# Tuning a nanobody against a plasmid stabilization protein

The target is a plasmid stabilization protein from Alphaproteobacteria.

Target sequence: MNRIVRSALFKRQLLDITASYRERAGTAIALKFVDQIESSIGFIAATPLACAIYTQLEGKDFRKWGLKDFPVSVFFRLDESGTIILEALYAHRMDIGQRLPKDIE

Starting nanobody, numbered sequentially along the chain: EVKLVESGGGLVQPGGSLRLSCAASGSITNMYFTGWYRQTPGKQRDLVADIGSDGSTEYGDSVKGRFTISRDNTKNTVYLQMNSLKPEDTAVYYCYGFDSRFSLYWGQGTQVTVSS

This is the structural model for those sequences.
């Protein structure tokens, strides 16, 4: 299994989205969301190259994995050492194409 | 690694009270929210109570007015005060927490049995 690193942006987005689900939909939904994030990270760690390339930024492939029951996707890259960098977490209603390049600068 | 350990479960008569404790190894001050779920045999887990870092609380409908969640950050501990206990409160009670490293942790559970 590849080593996983969570970026500061990913961590902040995970907190913000989870807190939003808790506020708007209650703790049971927020916990289900976190559980699916953890399952998705497990899948990414096991088979990172099976996840589709979303875009290429500065010669780096950024890959995407969507959650099963939530309109949210994990964005990550695989570095030269084989480490998976979880870079961002976006809700599908956002303009990800505009946000991802700016957010990772 | 954070570890959550529940205590305070036991056998109690209907109408009685118990106080559950959930002690964290490491710092609980970084928990964004923490609380209690319970598991009745043959059923899905039910939310009992939750407390956020801002002090906000949430209770399951069947325990509102009878149970109170609180947190003592100096002792790295979350408490569940359970009053007016009923036989339907019989379950394994699990503590959980979502920490500042964005991980979800579960305790091993403590049995609460309400029976005459």
């Amino acid at each position: 299994m590849n080593r996983i690193v969570r970026s500061a942006l990913f961590k902040r987005q995970l907190l913000d989205i989870t807190a939003s689900y808790r506020e708007r939909a209650g703790t049971a939904i927020a916990l289900k969301f976190v559980d699916q994030i953890e399952s998705s990270i497990g899948f990414i760690a096991a088979t990172p190259l099976a996840c589709a390339i979303y875009t290429q930024l500065e010669g780096k492939d950024f890959r995407k994995w969507g959650l099963k029951d939530f309109p949210v996707s994990v964005f990550f890259r695989l570095d030269e050492s084989g480490t998976i960098i979880l870079e961002a977490l976006y809700a599908h209603r956002m303009d990800i194409g505009q946000r991802l390049p700016k957010d990772i600068e | 690694e954070v570890k959550l350990v529940e205590s305070g479960g036991g056998l109690v008569q209907p109408g009685g009270s118990l106080r559950l404790s959930c002690a964290a190894s490491g710092s609980i001050t970084n928990m964004y929210f923490t609380g209690w779920y319970r598991q009745t045999p043959g059923k899905q887990r039910d939310l009992v109570a939750d407390i956020g870092s801002d002090g906000s609380t949430e209770y399951g409908d069947s325990v509102k007015g009878r149970f109170t969640i609180s947190r003592d950050n100096t002792k790295n501990t979350v408490y569940l005060q359970m009053n007016s206990l009923k036989p339907e409160d019989t379950a394994v009670y699990y503590c959980y927490g979502f920490d500042s490293r964005f991980s979800l942790y579960w305790g091993q559970g403590t049995q609460v049995t309400v029976s005459s």

Every structure and every effect on binding described here is computed, and none is measured.

## Step 1: F102V

With F102V in CDR3, the nanobody is predicted to bind more tightly than the starting design. The starting nanobody cannot be placed reliably on the target, whereas the variant settles with Val102 against the target's helical residues Lys11, Leu14 and Leu15. A compact, branched hydrophobic side chain probably fits this patch better than a bulky aromatic ring. The variant becomes the incumbent, the best design so far, on which new mutations are made and judged.

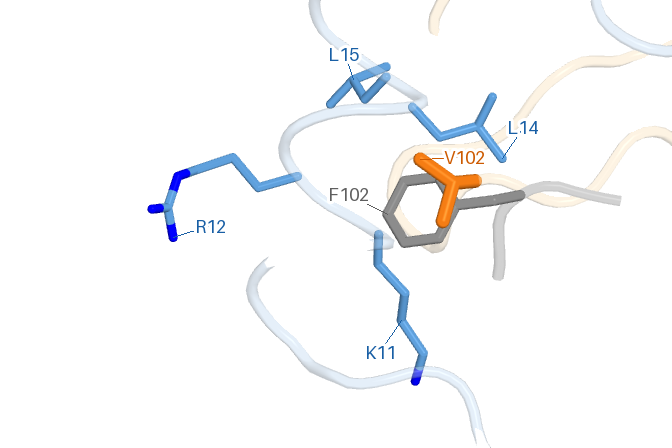
F102V beside target Lys11, Arg12, Leu14 and Leu15, with the old side chain in gray, the new one in orange and target residues in blue. In every panel, a dashed line is a polar contact in that particular model; the discussion ignores those that don't recur across predictions.

## Step 2: G52M

G52M gives a CDR2 glycine a long side chain, and predicted binding is weaker. Gly52 only grazes target Arg22, and with methionine there the complex has no dependable arrangement. The space beside the arginine may be too tight, or the loop may need glycine's backbone freedom. The incumbent stays.

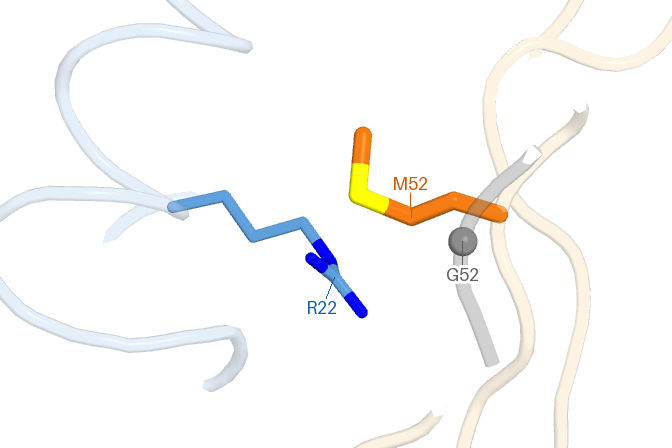
G52M next to target Arg22.

## Step 3: I51P

Placing proline in CDR2 with I51P is predicted to destabilize the complex severely. Ile51 makes only marginal contact with target Arg22, yet the variant has no well-defined binding mode. Proline lacks a backbone NH and restricts the chain, so it plausibly distorts the strand that supports the neighboring contacts. Ile51 is retained.

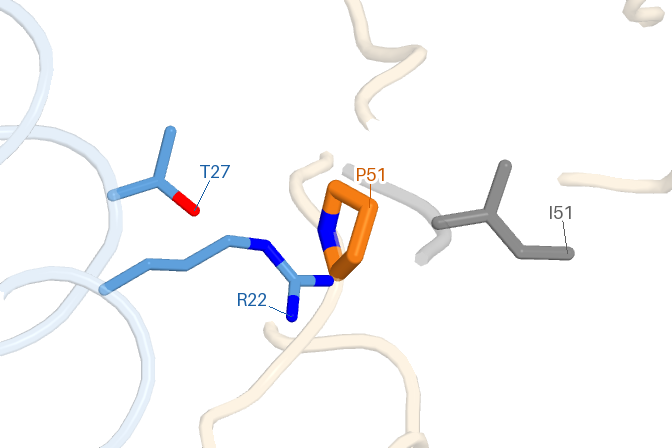
I51P laid onto the incumbent's pose, with target Arg22 and Thr27.

## Step 4: S53D+S100T

S53D+S100T changes one serine in CDR2 and another in CDR3, and predicted affinity is higher. Binder position 53 has no lasting contact with the target as either serine or aspartate. Ser100 brushes target Leu15, while Thr100 has no regular partner. These contacts do not explain the gain, and neither mutation can be credited alone. Both join F102V in the incumbent.

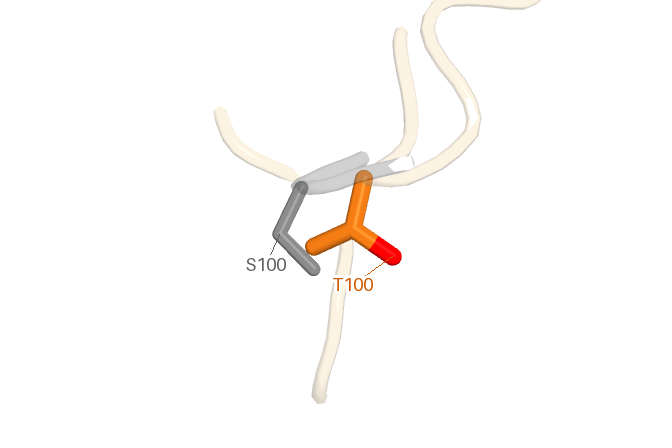
S100T, with no target residue close enough to be drawn.

## Step 5: G52M+S56N

The CDR2 pair G52M+S56N is predicted to bind far more weakly. Met52 lies against target Arg22, which glycine hardly reaches, but the hydrogen bond from Ser56 to that arginine gives way to a faint touch from Asn56. The added packing apparently does not pay for the disturbance, although this step cannot divide the cost between the mutations. Neither is kept.

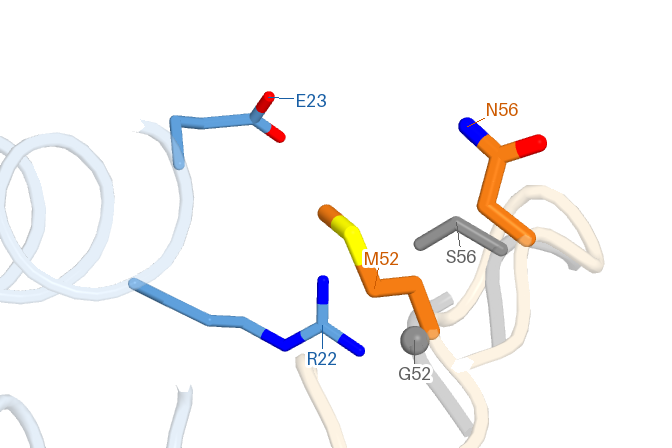
G52M+S56N near target Arg22 and Glu23.

## Step 6: D50R+F98G

Combining D50R in CDR2 with F98G in CDR3 makes predicted binding much weaker. In the incumbent, Asp50 forms a salt bridge with target Arg22 and both hydrogen-bonds to and rests against target Thr27, while Phe98 covers target Thr18 and Val34. The variant cannot be positioned with confidence.

Either mutation could be responsible: one puts a positive charge beside an arginine, and the other strips a ring from a largely nonpolar surface. The incumbent is unchanged.

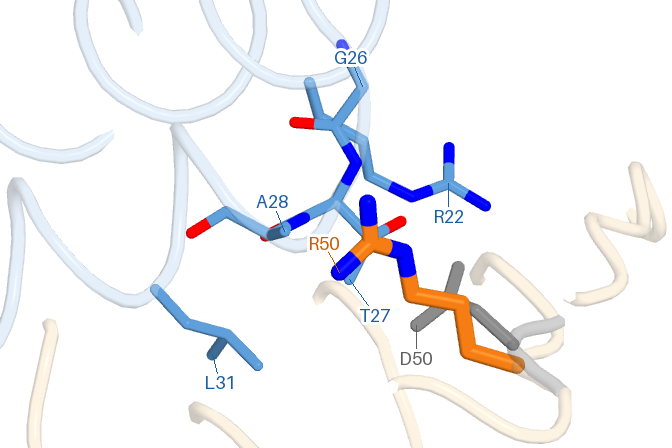
D50R laid onto the incumbent's pose, among target Arg22, Gly26, Thr27, Ala28 and Leu31.

## Step 7: E58I

For E58I in CDR2, predicted affinity is much lower. Glu58 hydrogen-bonds to the backbone and side chain of target Thr27, which isoleucine's side chain cannot do. Ile58 leans on target Arg22 instead, while binder Tyr37 gains contact with target Ala28 and binder Ser56 gains a backbone hydrogen bond with Arg22. The new contacts seem a poor exchange for the polar hold on Thr27, and Glu58 remains.

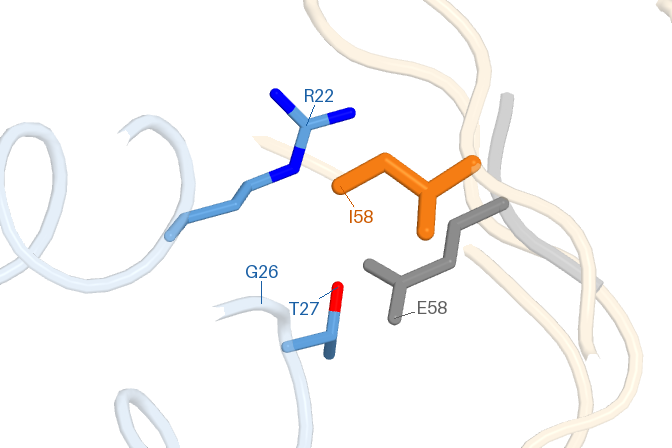
E58I with target Arg22, Gly26 and Thr27.

## Step 8: G52M

Made alone on the incumbent that now carries S53D+S100T, G52M is predicted to bind far worse. As in step 2, a light touch between Gly52 and target Arg22 is replaced by an uncertain placement of the whole nanobody. The aspartate next door does not appear to make methionine any easier to accommodate, and the mutation is dropped.

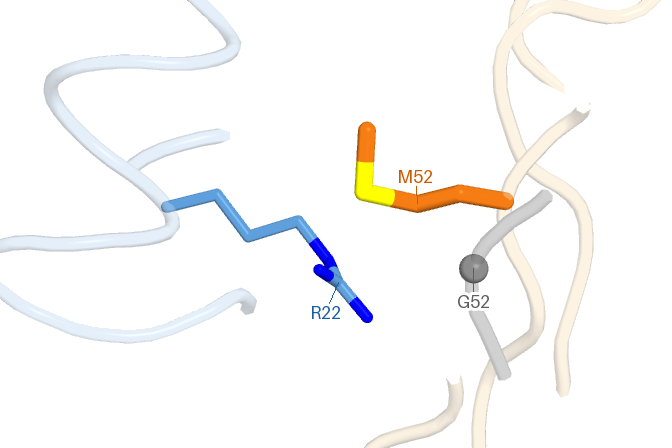
The G52M site alongside target Arg22.

## Step 9: Y32L+E58K

Y32L+E58K alters CDR1 and CDR2 together and is predicted to destabilize the complex greatly. Beforehand, Tyr32 rests on target Leu15 and Glu58 hydrogen-bonds to target Thr27; afterward, no reliable bound structure emerges. Lysine's charged side chain cannot accept hydrogen bonds, so step 7 makes E58K a likely culprit, though Y32L may contribute. Both are discarded.

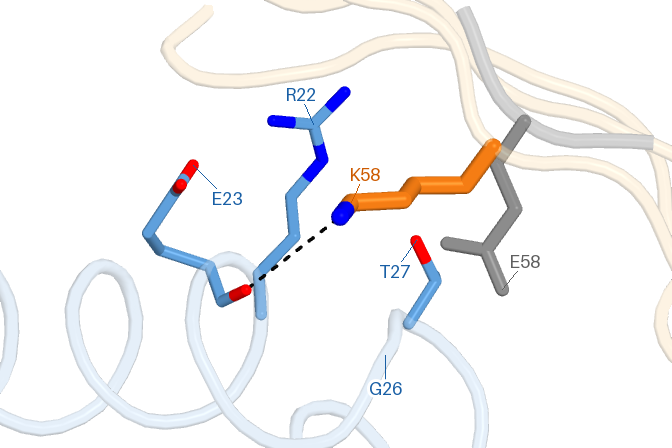
E58K near target Arg22, Glu23, Gly26 and Thr27.

## Step 10: E58Y

E58Y puts an aromatic residue in CDR2, and predicted binding is far weaker. The incumbent's hydrogen bonds from Glu58 to target Thr27 give way to a complex too uncertain to describe. Tyrosine can form hydrogen bonds, but it is bulkier and uncharged. Together with the isoleucine and lysine variants, this suggests that the site favors the reach and charge of glutamate's carboxylate. The incumbent holds.

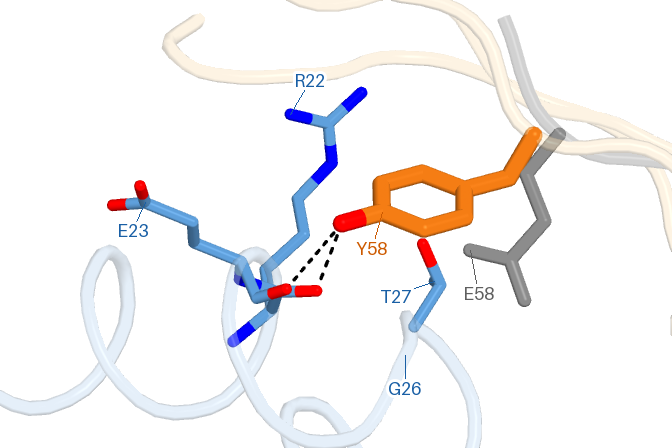
E58Y shown with target Arg22, Glu23, Gly26 and Thr27.

## Step 11: Y32F+R101W

With Y32F in CDR1 and R101W in CDR3, predicted affinity is about the same. Phe32 keeps the tyrosine's contact with target Leu15 and adds target Ala19. Trp101 forms a backbone hydrogen bond with target Arg6, which Arg101 only skims. These additions may be worth little, or the mutations may offset each other. The pair is not carried forward.

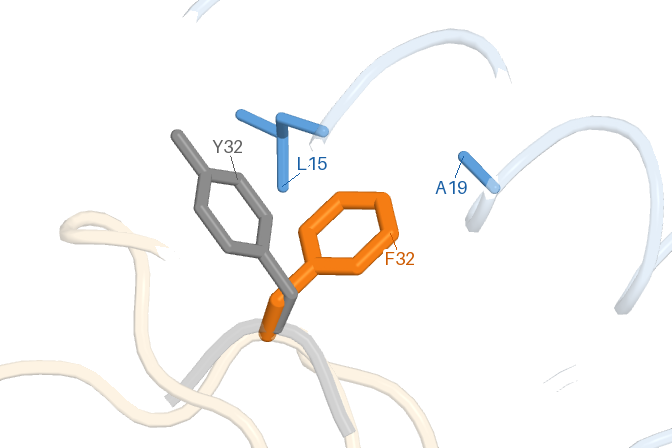
Y32F beside target Leu15 and Ala19.

## Step 12: R101D

Reversing a CDR3 charge with R101D is predicted to stabilize the complex. Arg101 has only glancing contact with target Arg6, whereas Asp101 sits against target Lys11 and forms a salt bridge with it. Both of these target residues are positively charged, so the gain probably comes from replacing a like charge with a complementary one. R101D enters the incumbent.

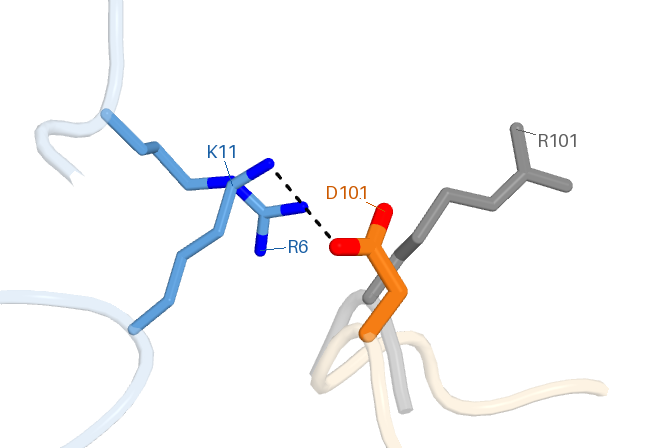
R101D with target Arg6 and Lys11.

## Step 13: G52M

On the incumbent with Asp101, G52M in CDR2 gives much lower predicted affinity. Met52 makes fuller contact with target Arg22 than glycine does, but binder Ser56 loses its hydrogen bond to that arginine, and binder Phe33 and Tyr96 both come away from target Thr27. The larger side chain seems to win its own contact by displacing others. Gly52 stays.

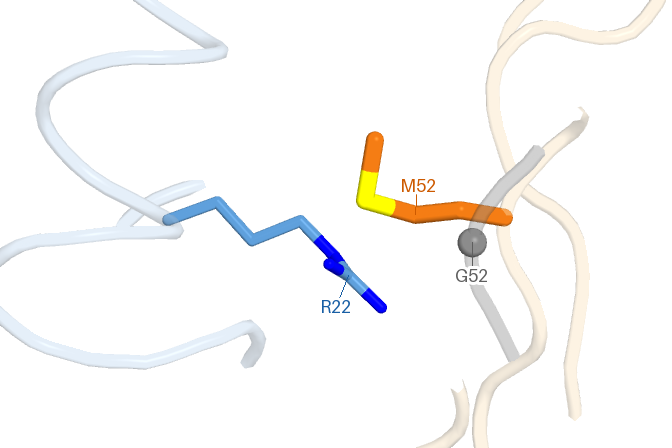
G52M and the nearby target Arg22.

## Step 14: S56N

S56N alone, in CDR2, leaves predicted binding essentially unchanged. Ser56 hydrogen-bonds to target Arg22 and Asn56 scarcely reaches it, so that bond appears dispensable. This points to methionine as the main problem in step 5, and suggests that losing the same bond does not by itself explain step 13. The incumbent keeps its serine.

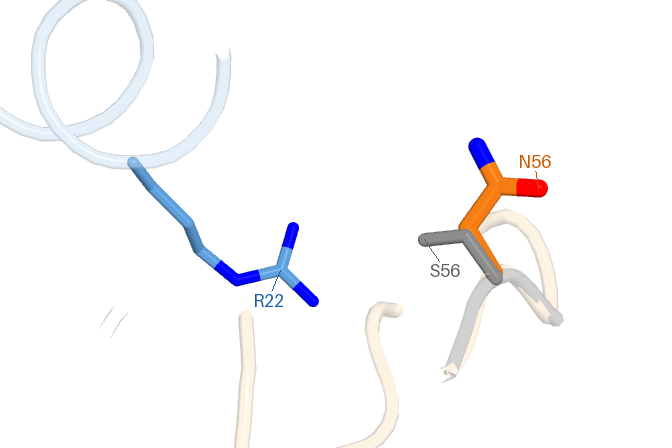
S56N next to target Arg22.

## Step 15: G52M+E58I

When G52M and E58I are made together in CDR2, the nanobody is predicted to bind worse. Met52 extends glycine's slight contact into packing against target Ala19 and Arg22. Ile58 also meets Arg22, giving up glutamate's contact with target Gly26 and its hydrogen bonds to target Thr27.

Elsewhere in the binder, Ser56 gains a backbone hydrogen bond with Arg22 and Phe98 reaches target Leu15, but Phe33 leaves Thr27 and Tyr37 leaves target Leu31. The penalty is milder than for G52M alone in step 13, perhaps because the new hydrophobic contacts partly compensate. The incumbent stands.

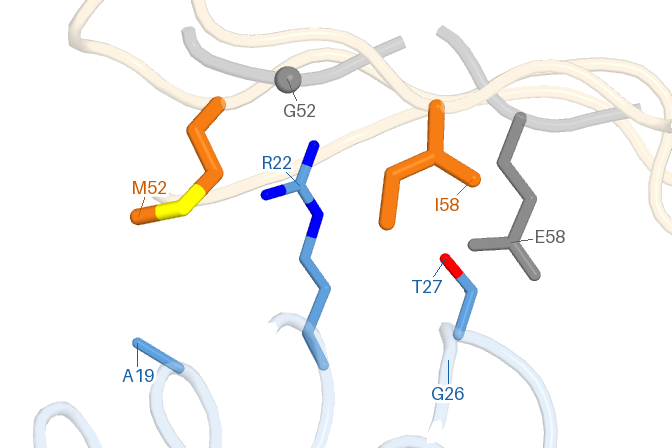
G52M+E58I among target Ala19, Arg22, Gly26 and Thr27.

## Step 16: F33L+Y96H

F33L+Y96H shrinks aromatic residues in CDR1 and CDR3, and the variant is predicted to bind much more weakly. Phe33 spans target Thr18, Arg22, Thr27 and Leu31, but Leu33 reaches only Arg22. His96 keeps the tyrosine's contact with Leu31 and loses Thr27, and binder Leu104 also parts from Leu31. The large rings probably fill the center of the interface, though their separate contributions are unresolved here. Neither mutation is adopted.

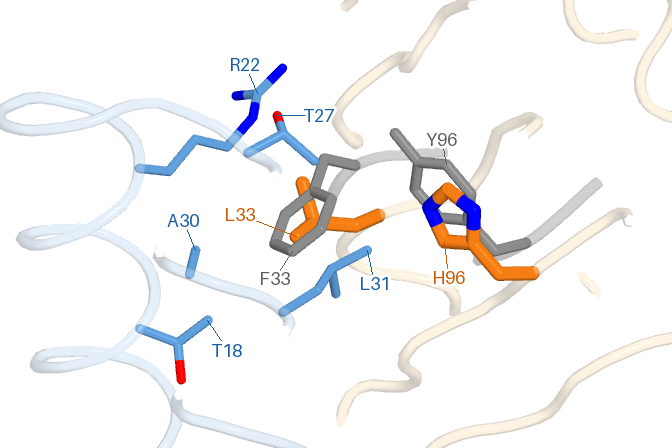
F33L+Y96H with target Thr18, Arg22, Thr27, Ala30 and Leu31.

## Step 17: S103F

Adding a ring to CDR3 with S103F has no appreciable effect on predicted affinity. Ser103 has no persistent partner, while Phe103 lies against target Arg6, Leu14, Glu38 and Ile41. Binder Thr100 picks up target Lys11, and binder Ser56 gains a backbone hydrogen bond with target Arg22. Meanwhile binder Phe33 gains target Ala19 but loses target Thr27 and Leu31. The gains may be canceled by these losses at the center, and Ser103 is retained.

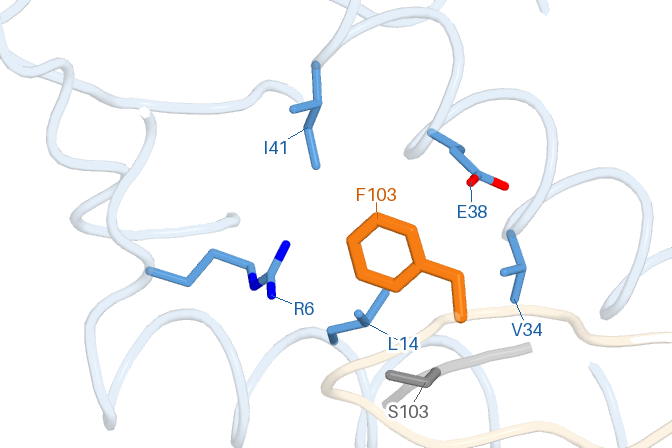
S103F near target Arg6, Leu14, Val34, Glu38 and Ile41.

## Step 18: N30S+Y32K

With the CDR1 pair N30S+Y32K, predicted binding is stronger. Binder position 30 has no consistent target contact before or after. Lys32 preserves the tyrosine's contact with target Leu15, presumably through its hydrocarbon stem, but not the one with target Ala19.

Among the other binder residues, Phe98 now reaches Leu15, Ser56 adds a backbone hydrogen bond with target Arg22, and Phe33 releases target Thr27. Those shifts also occur in step 15, so the contacts offer no clear explanation, and neither mutation is isolated. Both pass into the incumbent.

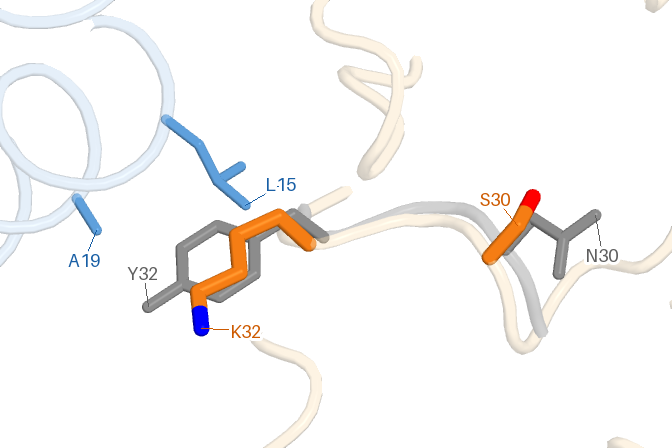
N30S+Y32K with target Leu15 and Ala19.

## Step 19: Y96A

Trimming a CDR3 tyrosine with Y96A is predicted to destabilize the complex sharply. Tyr96 presses against target Thr27 and Leu31, and alanine maintains contact with neither. Binder Phe33 regains Thr27, but binder Asp101 loses a backbone hydrogen bond with target Arg6. Removing the ring likely leaves a gap and lets CDR3 shift, in keeping with step 16. The mutation is rejected.

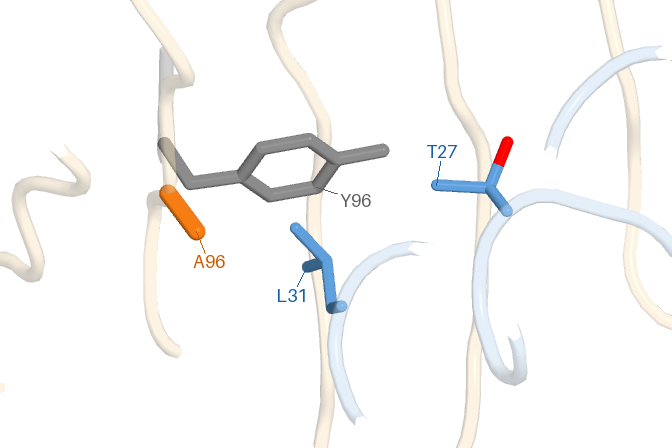
Y96A beside target Thr27 and Leu31.

## The resulting design

The best design is the incumbent from step 18, carrying N30S+Y32K+S53D+S100T+R101D+F102V. It is predicted to bind far more tightly than the starting nanobody, and its modeled interface is well defined.

Final sequence: EVKLVESGGGLVQPGGSLRLSCAASGSITSMKFTGWYRQTPGKQRDLVADIGDDGSTEYGDSVKGRFTISRDNTKNTVYLQMNSLKPEDTAVYYCYGFDTDVSLYWGQGTQVTVSS

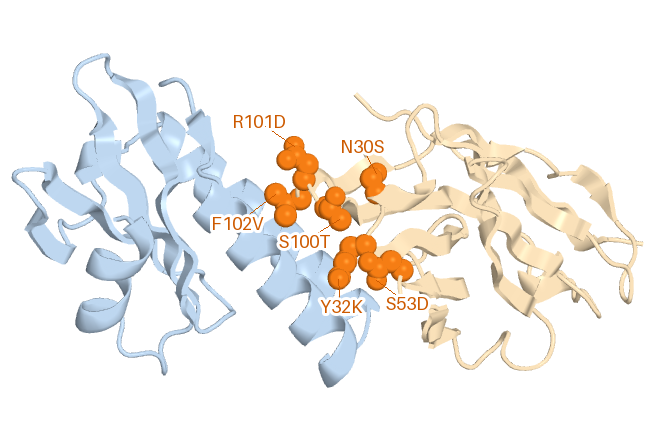
The whole final complex, with the target in pale blue, the binder in pale orange and the side chains that differ from the start as orange spheres.

## What this target wants from a binder

The predictions favor large aromatic and hydrophobic side chains over the target's helical surface at Thr18, Thr27, Leu31 and Val34. Binder Phe33, Tyr96 and Phe98 supply them, supported by Leu104 and the framework residues Tyr37, Leu47 and Trp106. The evidence is most direct for Tyr96, since the other two rings are changed only in pairs.

In CDR3, they favor a compact hydrophobic residue, Val102, against target Lys11, Leu14 and Leu15, and an acidic one, Asp101, paired with Lys11. Both also form backbone hydrogen bonds with target Arg6. In CDR2, they favor Glu58 for hydrogen bonds to target Thr27 and, less certainly, Asp50 for a salt bridge with target Arg22, with Ile51 and Gly52 left intact. Binder positions 32, 56 and 103 are more permissive.

The predictions argue against proline at binder position 51, methionine's bulk at 52, replacing the carboxylate at 58, shrinking the central aromatics, and facing the target's basic residues with positive charges. Extra contacts do not reliably raise predicted affinity, particularly when they come at the expense of the hold on target Thr27 and Leu31.